# Side-chain swaps in a minibinder against a bacterial DUF3303 domain-containing protein

The target is a bacterial DUF3303 domain-containing protein: MNQDQLAEKCVFNYKDTAMKFMITWSTHTANRHDVFQTFAAMTDADHETDHPGVTVIGRWHDLAAGTGVAICESDDAAAVQGWGLNWNGAIDVEVRSVLDDQEARDVIRNRLGSE

The starting binder is: EEEKKKKNRKKSGYIFMAAFLIPMIRNLLNMIKELEASGFEDEEEREKYEKYKARLEELKKRLEEALEKIKEF

Predicted starting complex, target first:
């Protein structure tokens, strides 16, 4: 496989395997219920507009603590940051890259060996 | 005094909603611009474009309504 074919496969593989991110957030007592009410009023279409270029795999809320976590996919880290930026005037947001089980196995086996 | 606190809380909710609608409208405008630049290669892109245009008008209306409610307080 020549260099052009290898580069094309790398680009194709990157596009087919979106990166995964974990977003966590914490609300502040002073505006916590405004944040909750804003979220509850959002439609599915509103969510799509809120995070263009980001596919949410799952989103979980700890309403009692005012915190939560989402796992998402995107091929554009800036899109994930933009999603956080839409909210971080009102809540504290953290973004971390994460791996699913198979991705983690591949990295571990590659770096540490299969033994 | 309790009724005044209740009104202030409702006004705060409309202010918060308005502030959140603005970035959603901005995102939608960018997505519409991207679709217009692409030239509508297939029917899915054309349907998406019409959907986003309708959604933009809906969001503009919701923003206008929130701003009018803020003025009532």
């Amino acid at each position: 496989m020549n260099q052009d074919q290898l580069a094309e496969k790398c680009v194709f593989n990157y596009k087919d395997t979106a990166m995964k991110f974990m977003i966590t957030w914490s609300t502040h007592t002073a505006n916590r219920h405004d944040v909750f009410q804003t979220f509850a009023a959002m439609t599915d279409a509103d969510h799509e507009t809120d995070h263009p270029g980001v596919t949410v795999i799952g989103r979980w809320h700890d309403l009692a603590a005012g915190t939560g976590v989402a796992i998402c996919e995107s091929d554009d880290a800036a899109a994930v940051q933009g999603w956080g930026l839409n909210w971080n005037g009102a809540i504290d947001v953290e973004v971390r890259s994460v791996l699913d089980d198979q991705e983690a196995r591949d990295v571990i086996r590659n770096r540490l060996g299969s033994e | 005094e309790e009724e005044k606190k209740k009104k202030n809380r409702k006004k705060s909710g409309y202010i918060f909603m308005a502030a959140f609608l603005i970035p959603m409208i901005r995102n939608l405008l960018n997505m519409i611009k991207e679709l217009e630049a692409s030239g509508f290669e297939d029917e899915e892109e054309r349907e998406k474009y019409e959907k986003y245009k309708a959604r933009l008008e809906e969001l503009k209306k919701r923003l206008e309504e929130a701003l009018e409610k803020i003025k009532e307080f």

Every structure and outcome here is predicted by computer; none comes from an experiment.

1. We begin with proline 23 to arginine, in the binder's first helix. The starting design has no reliable placement on the target, so we cannot say what Pro23 touches. Carrying this swap, the binder is predicted to bind far more strongly, and it becomes the template, the best design so far, on which we build. Arg23 hydrogen-bonds to the backbone of target Asn86. That bond may help, as may removing a helix-breaking proline.

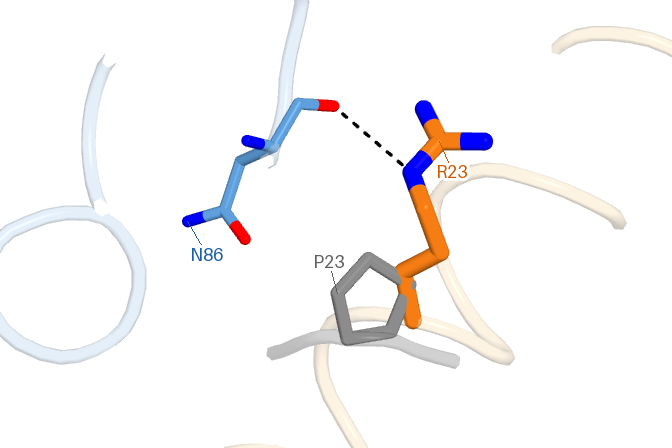
Proline 23 to arginine beside target Asn86, with the old side chain gray, the new one orange and the target blue. The close-ups each come from a single predicted structure, whose polar contacts are dashed; the discussion ignores those that don't recur across predictions.

2. Next is leucine 28 to lysine, where the leucine rests against target Thr49. Modelled with the target, this variant seems a far weaker binder, so the template stays. No dependable pose emerges, perhaps because a charge suits this nonpolar contact poorly.

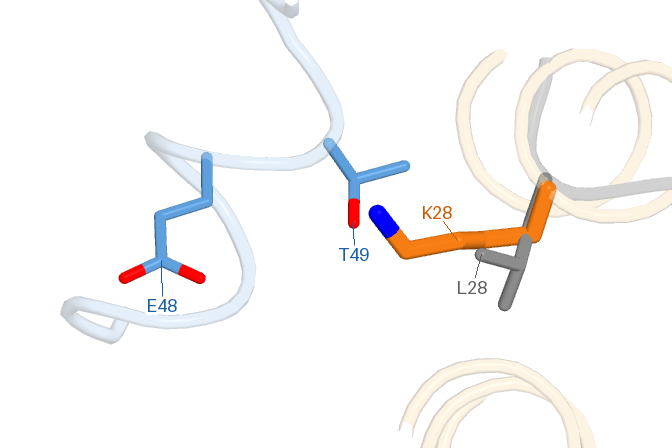
Leucine 28 to lysine, overlaid on the template's pose, with target Glu48 and Thr49.

3. Here we examine phenylalanine 20 to isoleucine. The ring lies against target Thr38, Met42 and Trp87. Predicted binding is greatly diminished, and we keep the template. The variant cannot be placed reliably; in this template, a smaller, branched side chain may fit that largely hydrophobic patch badly.

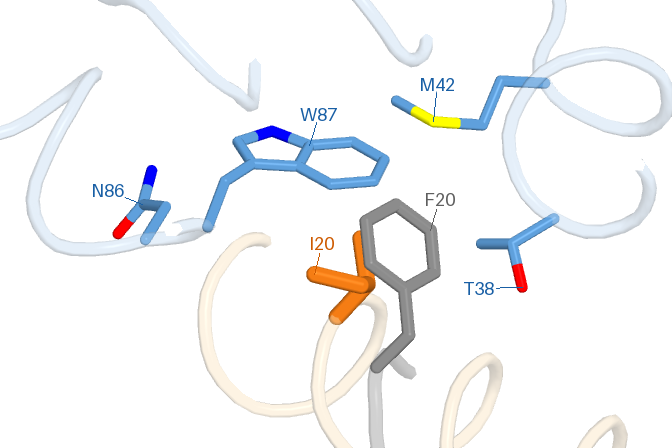
Phenylalanine 20 to isoleucine, with target Thr38, Met42, Asn86 and Trp87.

4. This trial combines serine 12 to methionine, asparagine 27 to glutamine and arginine 55 to phenylalanine. Binder Ser12 grazes target Asp34, and Asn27 hydrogen-bonds to target Asn86. From the second helix, Arg55 touches target Ala45, salt-bridges to Glu48 and hydrogen-bonds to Thr49. With these swaps, the modelled interaction is weaker than the template's, and we drop them. Met12 has no lasting contact, Gln27 leans on target Thr49, and Phe55 on target Ala45 and Glu48. The lost polar bonds may outweigh a new one from binder Glu58 to target Thr43.

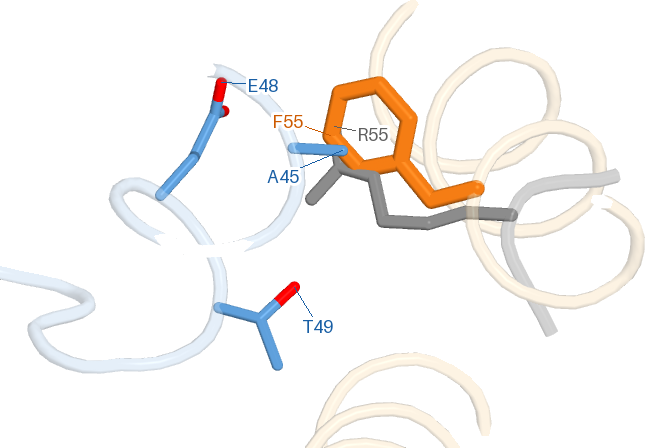
Arginine 55 to phenylalanine, with target Ala45, Glu48 and Thr49.

5. Now take serine 12 to proline, phenylalanine 16 to tyrosine and asparagine 27 to serine. Ser12 and Asn27 meet target Asp34 and Asn86, while Phe16 nestles among target Asn31, Asp34, Val35, Thr38 and Ala90. The modelled variant appears to bind far more weakly, and the template stands. Its pose is uncertain. Proline may disturb the helix, or the tyrosine hydroxyl may fit poorly.

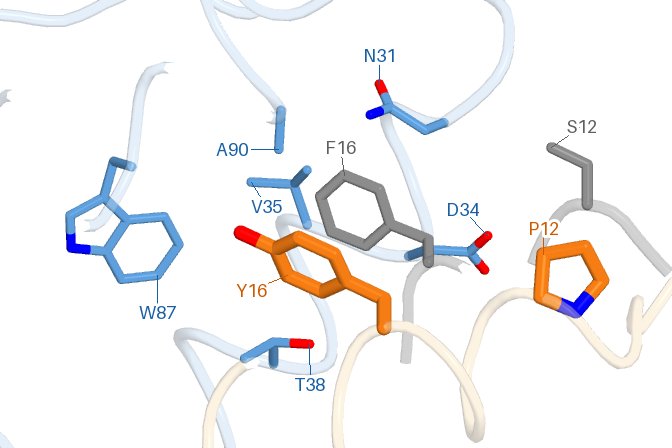
Phenylalanine 16 to tyrosine and serine 12 to proline, with target Asn31, Asp34, Val35, Thr38, Trp87 and Ala90.

6. We examine serine 12 to arginine, arginine 23 to asparagine and arginine 55 to tryptophan. The old residues reach, respectively, target Asp34, Asn86, and the patch of Ala45, Glu48 and Thr49. Computed binding falls sharply, so none is kept. No convincing complex forms. Losing both arginines' polar bonds is a plausible cause.

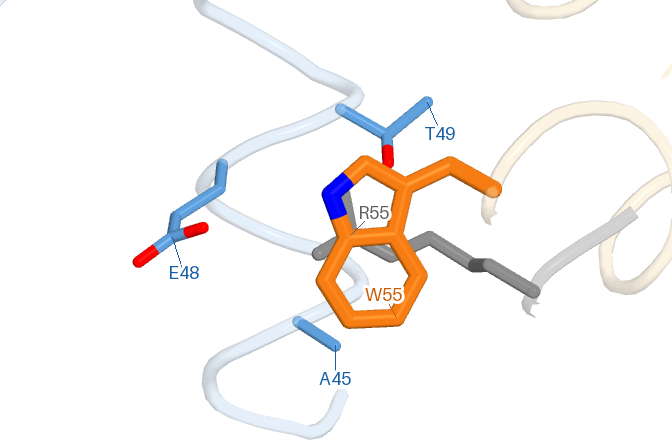
Arginine 55 to tryptophan, with target Ala45, Glu48 and Thr49.

7. Next come glycine 13 to asparagine, phenylalanine 20 to alanine and methionine 24 to proline. Gly13 brushes target Asp34, Phe20 covers the target's Trp87 patch, and Met24 lies against target Asp46, Thr49 and Asp50. Carrying all three, the binder has a far weaker predicted interaction than the template, which stays. There is no trustworthy pose, possibly because alanine leaves a gap and proline distorts the helix.

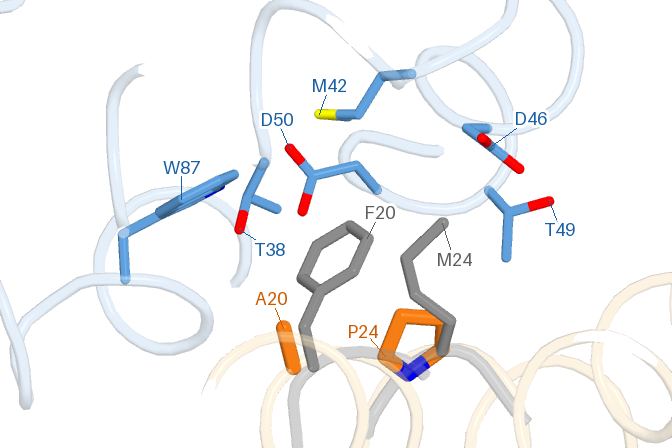
Phenylalanine 20 to alanine and methionine 24 to proline, overlaid on the template's pose, with target Thr38, Met42, Asp46, Thr49, Asp50 and Trp87.

8. Consider asparagine 27 to leucine, methionine 31 to isoleucine and arginine 55 to methionine. Asn27 bonds to target Asn86, Met31 touches target Pro52, and Arg55 bonds to target Glu48 and Thr49. In the model, this variant looks a much weaker binder, and we set it aside. Its placement is unresolved. Nonpolar replacements cannot make the old polar bonds, which may explain the loss.

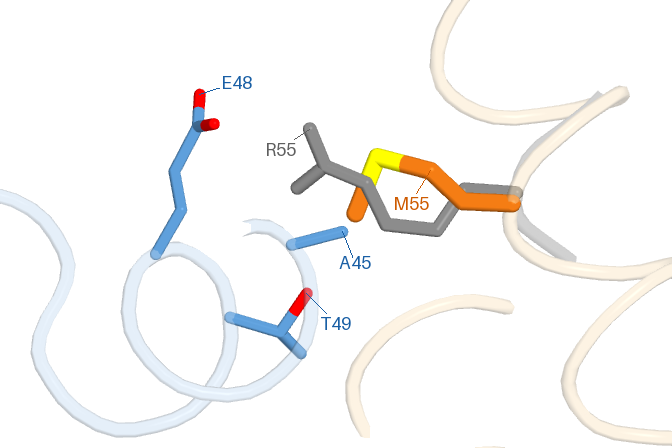
Arginine 55 to methionine, with target Ala45, Glu48 and Thr49.

9. Here the swap is phenylalanine 16 to lysine, replacing the ring seated by target Val35, Thr38 and Ala90. Predicted binding is much reduced, and the template remains. The binder finds no reliable position. Although target Asp34 is nearby, this site probably favors a nonpolar ring over a flexible, charged chain.

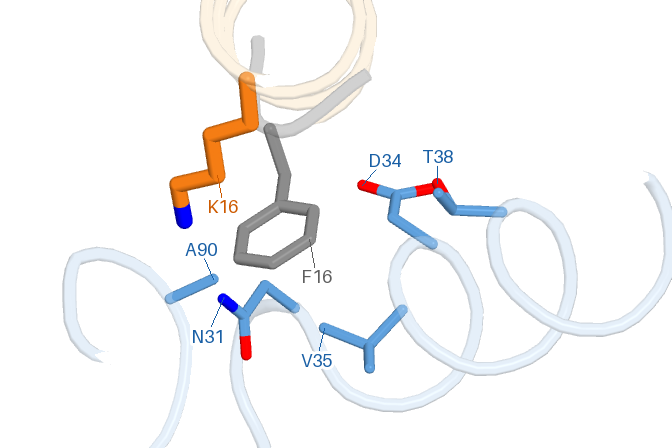
Phenylalanine 16 to lysine, with target Asn31, Asp34, Val35, Thr38 and Ala90.

10. This trial pairs methionine 24 to leucine with arginine 55 to histidine. Met24 contacts target Asp46, Thr49 and Asp50; Arg55 contacts target Ala45, Glu48 and Thr49. With both, the computed interaction is stronger, and this becomes the template. Leu24 keeps methionine's partners. His55 trades the salt bridge for a hydrogen bond to target Asp46, retaining the other contacts. Binder Asn27 releases target Asn86, and Leu28 releases target Thr49. The new bond or leucine's lower flexibility may help; we cannot separate them.

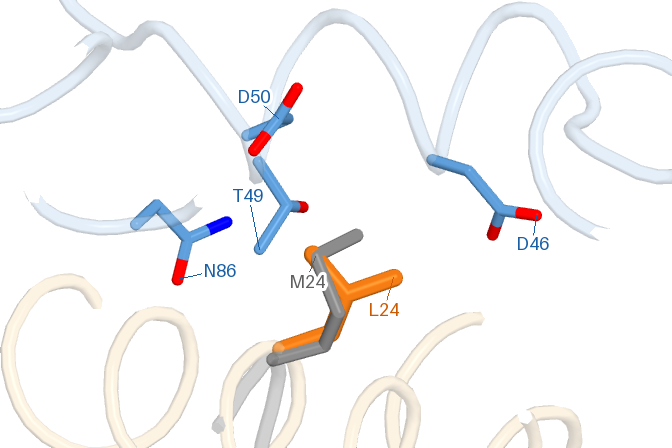
Methionine 24 to leucine, with target Asp46, Thr49, Asp50 and Asn86.

11. Now glycine 13 to asparagine comes alone, at a position skimming target Asp34. The modelled variant seems about the same as a binder, so we keep the template. Asn13 only brushes target Asp34 and Gln37, probably too lightly to matter. Binder Tyr52 gains a hydrogen bond to target Glu48 without evident benefit.

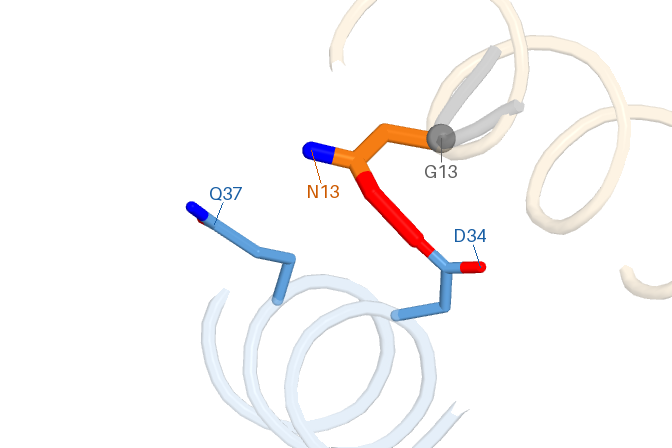
Glycine 13 to asparagine, with target Asp34 and Gln37.

12. We examine phenylalanine 16 to glycine, asparagine 27 to glutamate and histidine 55 to tyrosine. Phe16 fills the site around target Val35, Asn27 now bonds to target Thr49's backbone, and His55 to target Asp46 and Thr49. Binding is predicted to drop steeply, and the template holds. Gly16 makes no stable contact, Glu27 rests on target Thr49, and Tyr55 bonds to target Ala45 and Asp46. The missing ring is a likely cause, though binder Met31 and Lys51 also lose contacts.

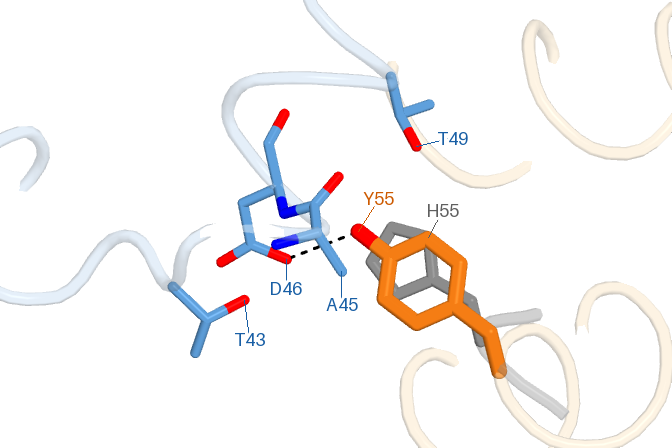
Histidine 55 to tyrosine, with target Thr43, Ala45, Asp46 and Thr49.

13. Next are arginine 23 to tyrosine, leucine 24 to histidine and leucine 59 to serine. Arg23 bonds to target Asn86, Leu24 covers target Asp46, Thr49 and Asp50, and Leu59 grazes that Asp46. Carrying these, the binder is expected to bind far more weakly, so we discard them. Yet Tyr23 hydrogen-bonds to target Asn86, His24 to target Asp46 and Thr49, and Ser59 keeps its glancing contact. The contacts explain little; replacing two leucines may loosen the binder's own packing.

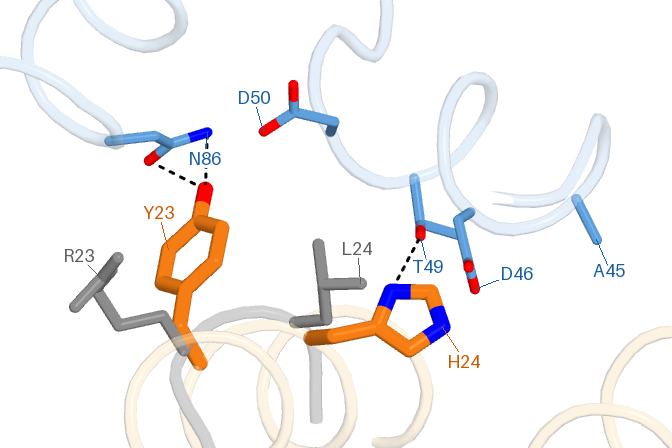
Leucine 24 to histidine and arginine 23 to tyrosine, with target Ala45, Asp46, Thr49, Asp50 and Asn86.

14. Take arginine 9 to glutamine, glycine 13 to asparagine and asparagine 27 to glutamine. Arg9 has no regular partner, Gly13 skims target Asp34, and Asn27 bonds to target Thr49's backbone. Modelled in complex, the variant appears a stronger binder and becomes the template. Gln9 and Asn13 both hydrogen-bond to target Asp34, while Gln27 lies against target Thr49. Asn13 alone made little difference, so the amides may cooperate around that carboxylate, though Gln27 could also contribute.

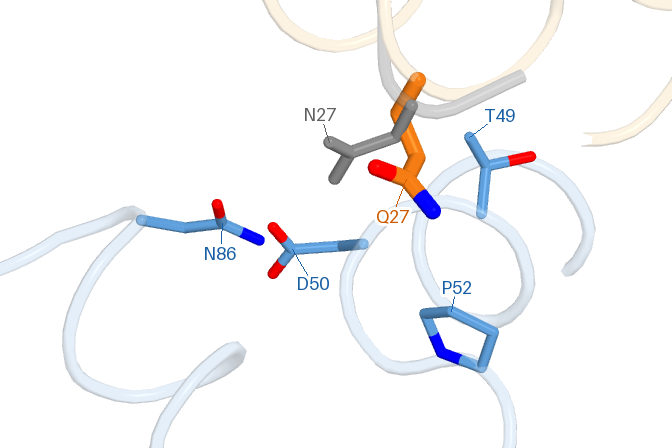
Asparagine 27 to glutamine, with target Thr49, Asp50, Pro52 and Asn86.

15. Here we examine serine 38 to glycine and glutamate 57 to lysine, one in each binder helix, neither in sustained contact with the target. Predicted binding is essentially unaffected, and the template stays. The replacements also lack lasting contacts, which probably explains it.

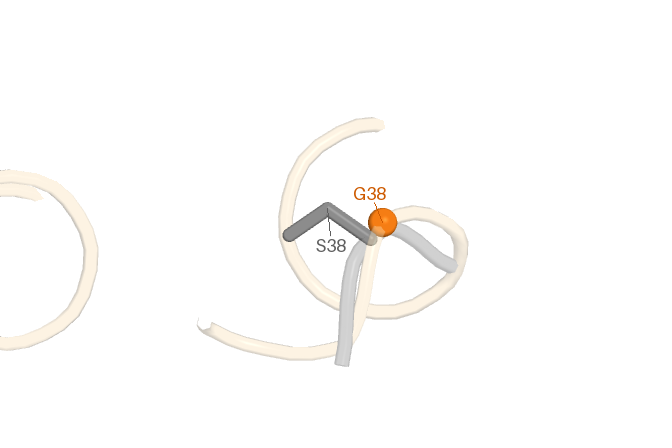
Serine 38 to glycine, with no target residue near enough to draw.

16. Now come phenylalanine 20 to valine and asparagine 30 to glycine. Phe20 touches target Thr38, Met42 and Trp87; Asn30 has no consistent partner. With both, the predicted interaction roughly matches that of the template, which we retain. Val20 still reaches target Thr38 and Trp87, and Gly30 stays uninvolved. Binder Phe16 now also touches target Trp87, perhaps compensating. Isoleucine fared badly in an earlier template, so tolerance here may depend on the surrounding sequence.

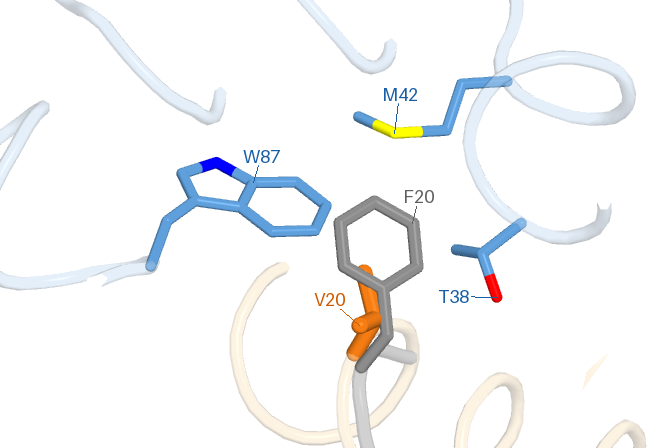
Phenylalanine 20 to valine, with target Thr38, Met42 and Trp87.

17. This trial joins phenylalanine 16 to tyrosine, leucine 24 to phenylalanine and glutamate 58 to arginine. Phe16 contacts target Asp34, Val35, Thr38 and Ala90, Leu24 covers the target's Asp46 patch, and Glu58 grazes target Thr43. The modelled variant seems a far weaker binder and is not kept. Tyr16 touches only target Asn31 and Asp34, Phe24 adds target Met42, and Arg58 brushes target Ala45. The hydroxyl may draw ring 16 from its nonpolar seat, though that swap is not isolated.

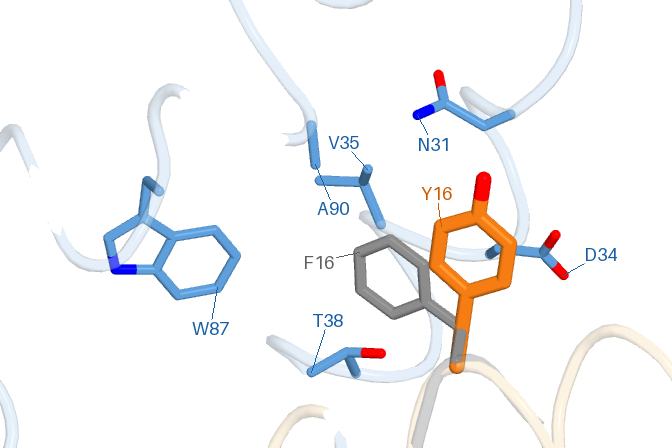
Phenylalanine 16 to tyrosine, with target Asn31, Asp34, Val35, Thr38, Trp87 and Ala90.

18. We examine arginine 62 to asparagine, in the second helix, where the arginine salt-bridges to target Asp46. Computed binding is greatly diminished, so the template stands. Asn62 holds no target residue, and binder Arg23 loses its packing against target Asn86. A short, neutral amide presumably cannot replace arginine's reach and charge.

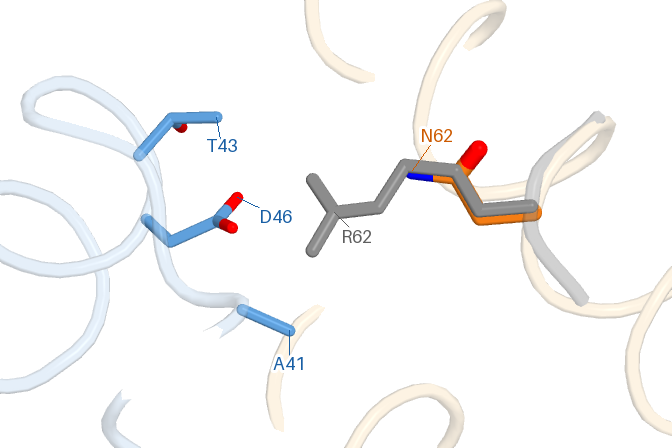
Arginine 62 to asparagine, with target Ala41, Thr43 and Asp46.

19. Next is aspartate 42 to serine, in a binder loop, without lasting target contact. Carrying it, the binder about matches the template in predicted strength, and the template stays. Ser42 is likewise unengaged, probably why little changes.

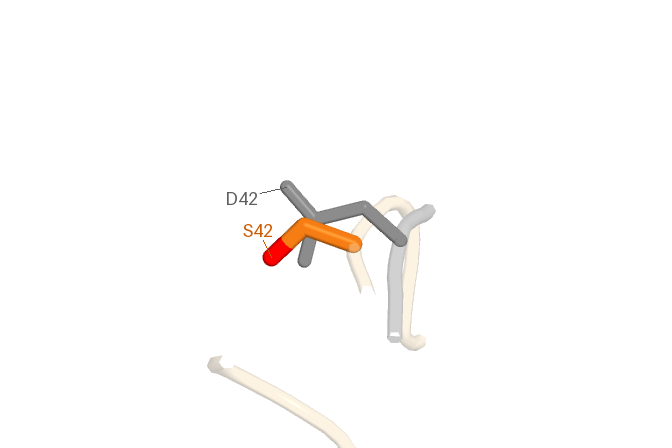
Aspartate 42 to serine, with no target residue near enough to draw.

The best design overall carries the swaps of trials 1, 10 and 14, and is predicted to bind far better than the start, through a confidently modelled interface: EEEKKKKNQKKSNYIFMAAFLIRLIRQLLNMIKELEASGFEDEEEREKYEKYKAHLEELKKRLEEALEKIKEF

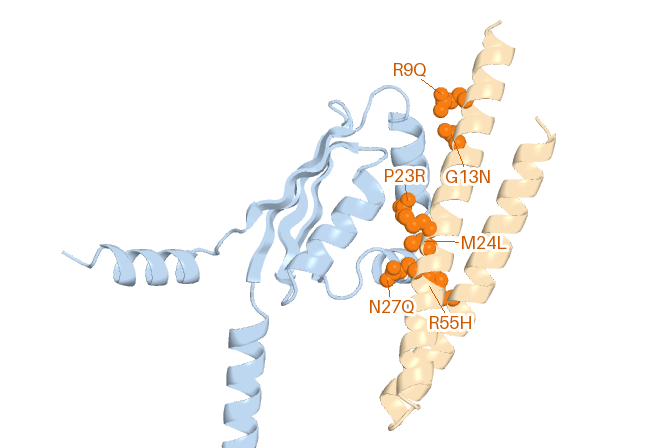
The whole final complex, with the target pale blue, the binder pale orange and side chains that differ from the start as orange spheres.

So what does this target want? Along the binder's first helix, the predictions favor a hydrophobic stripe: Phe16 against target Val35, Thr38 and Ala90, Phe20 against target Met42 and Trp87, and Leu24 against target Asp46, Thr49 and Asp50. Every variant replacing Phe16 fares far worse, whereas position 20 accepts valine in one setting.

Around that stripe, they favor polar partners. Binder Gln9, Ser12 and Asn13 hydrogen-bond to target Asp34, and Arg23 to the backbone of target Asn86. From the second helix, Lys51 pairs with target Glu48, His55 bonds to target Asp46 and Thr49, and Arg62 supplies a long, positive side chain for that same Asp46.

The predictions argue against proline in the first helix, lysine at binder positions 16 or 28, and giving up the salt bridge from Arg62. The swaps tried away from the interface, at binder positions 38, 42 and 57, offer little.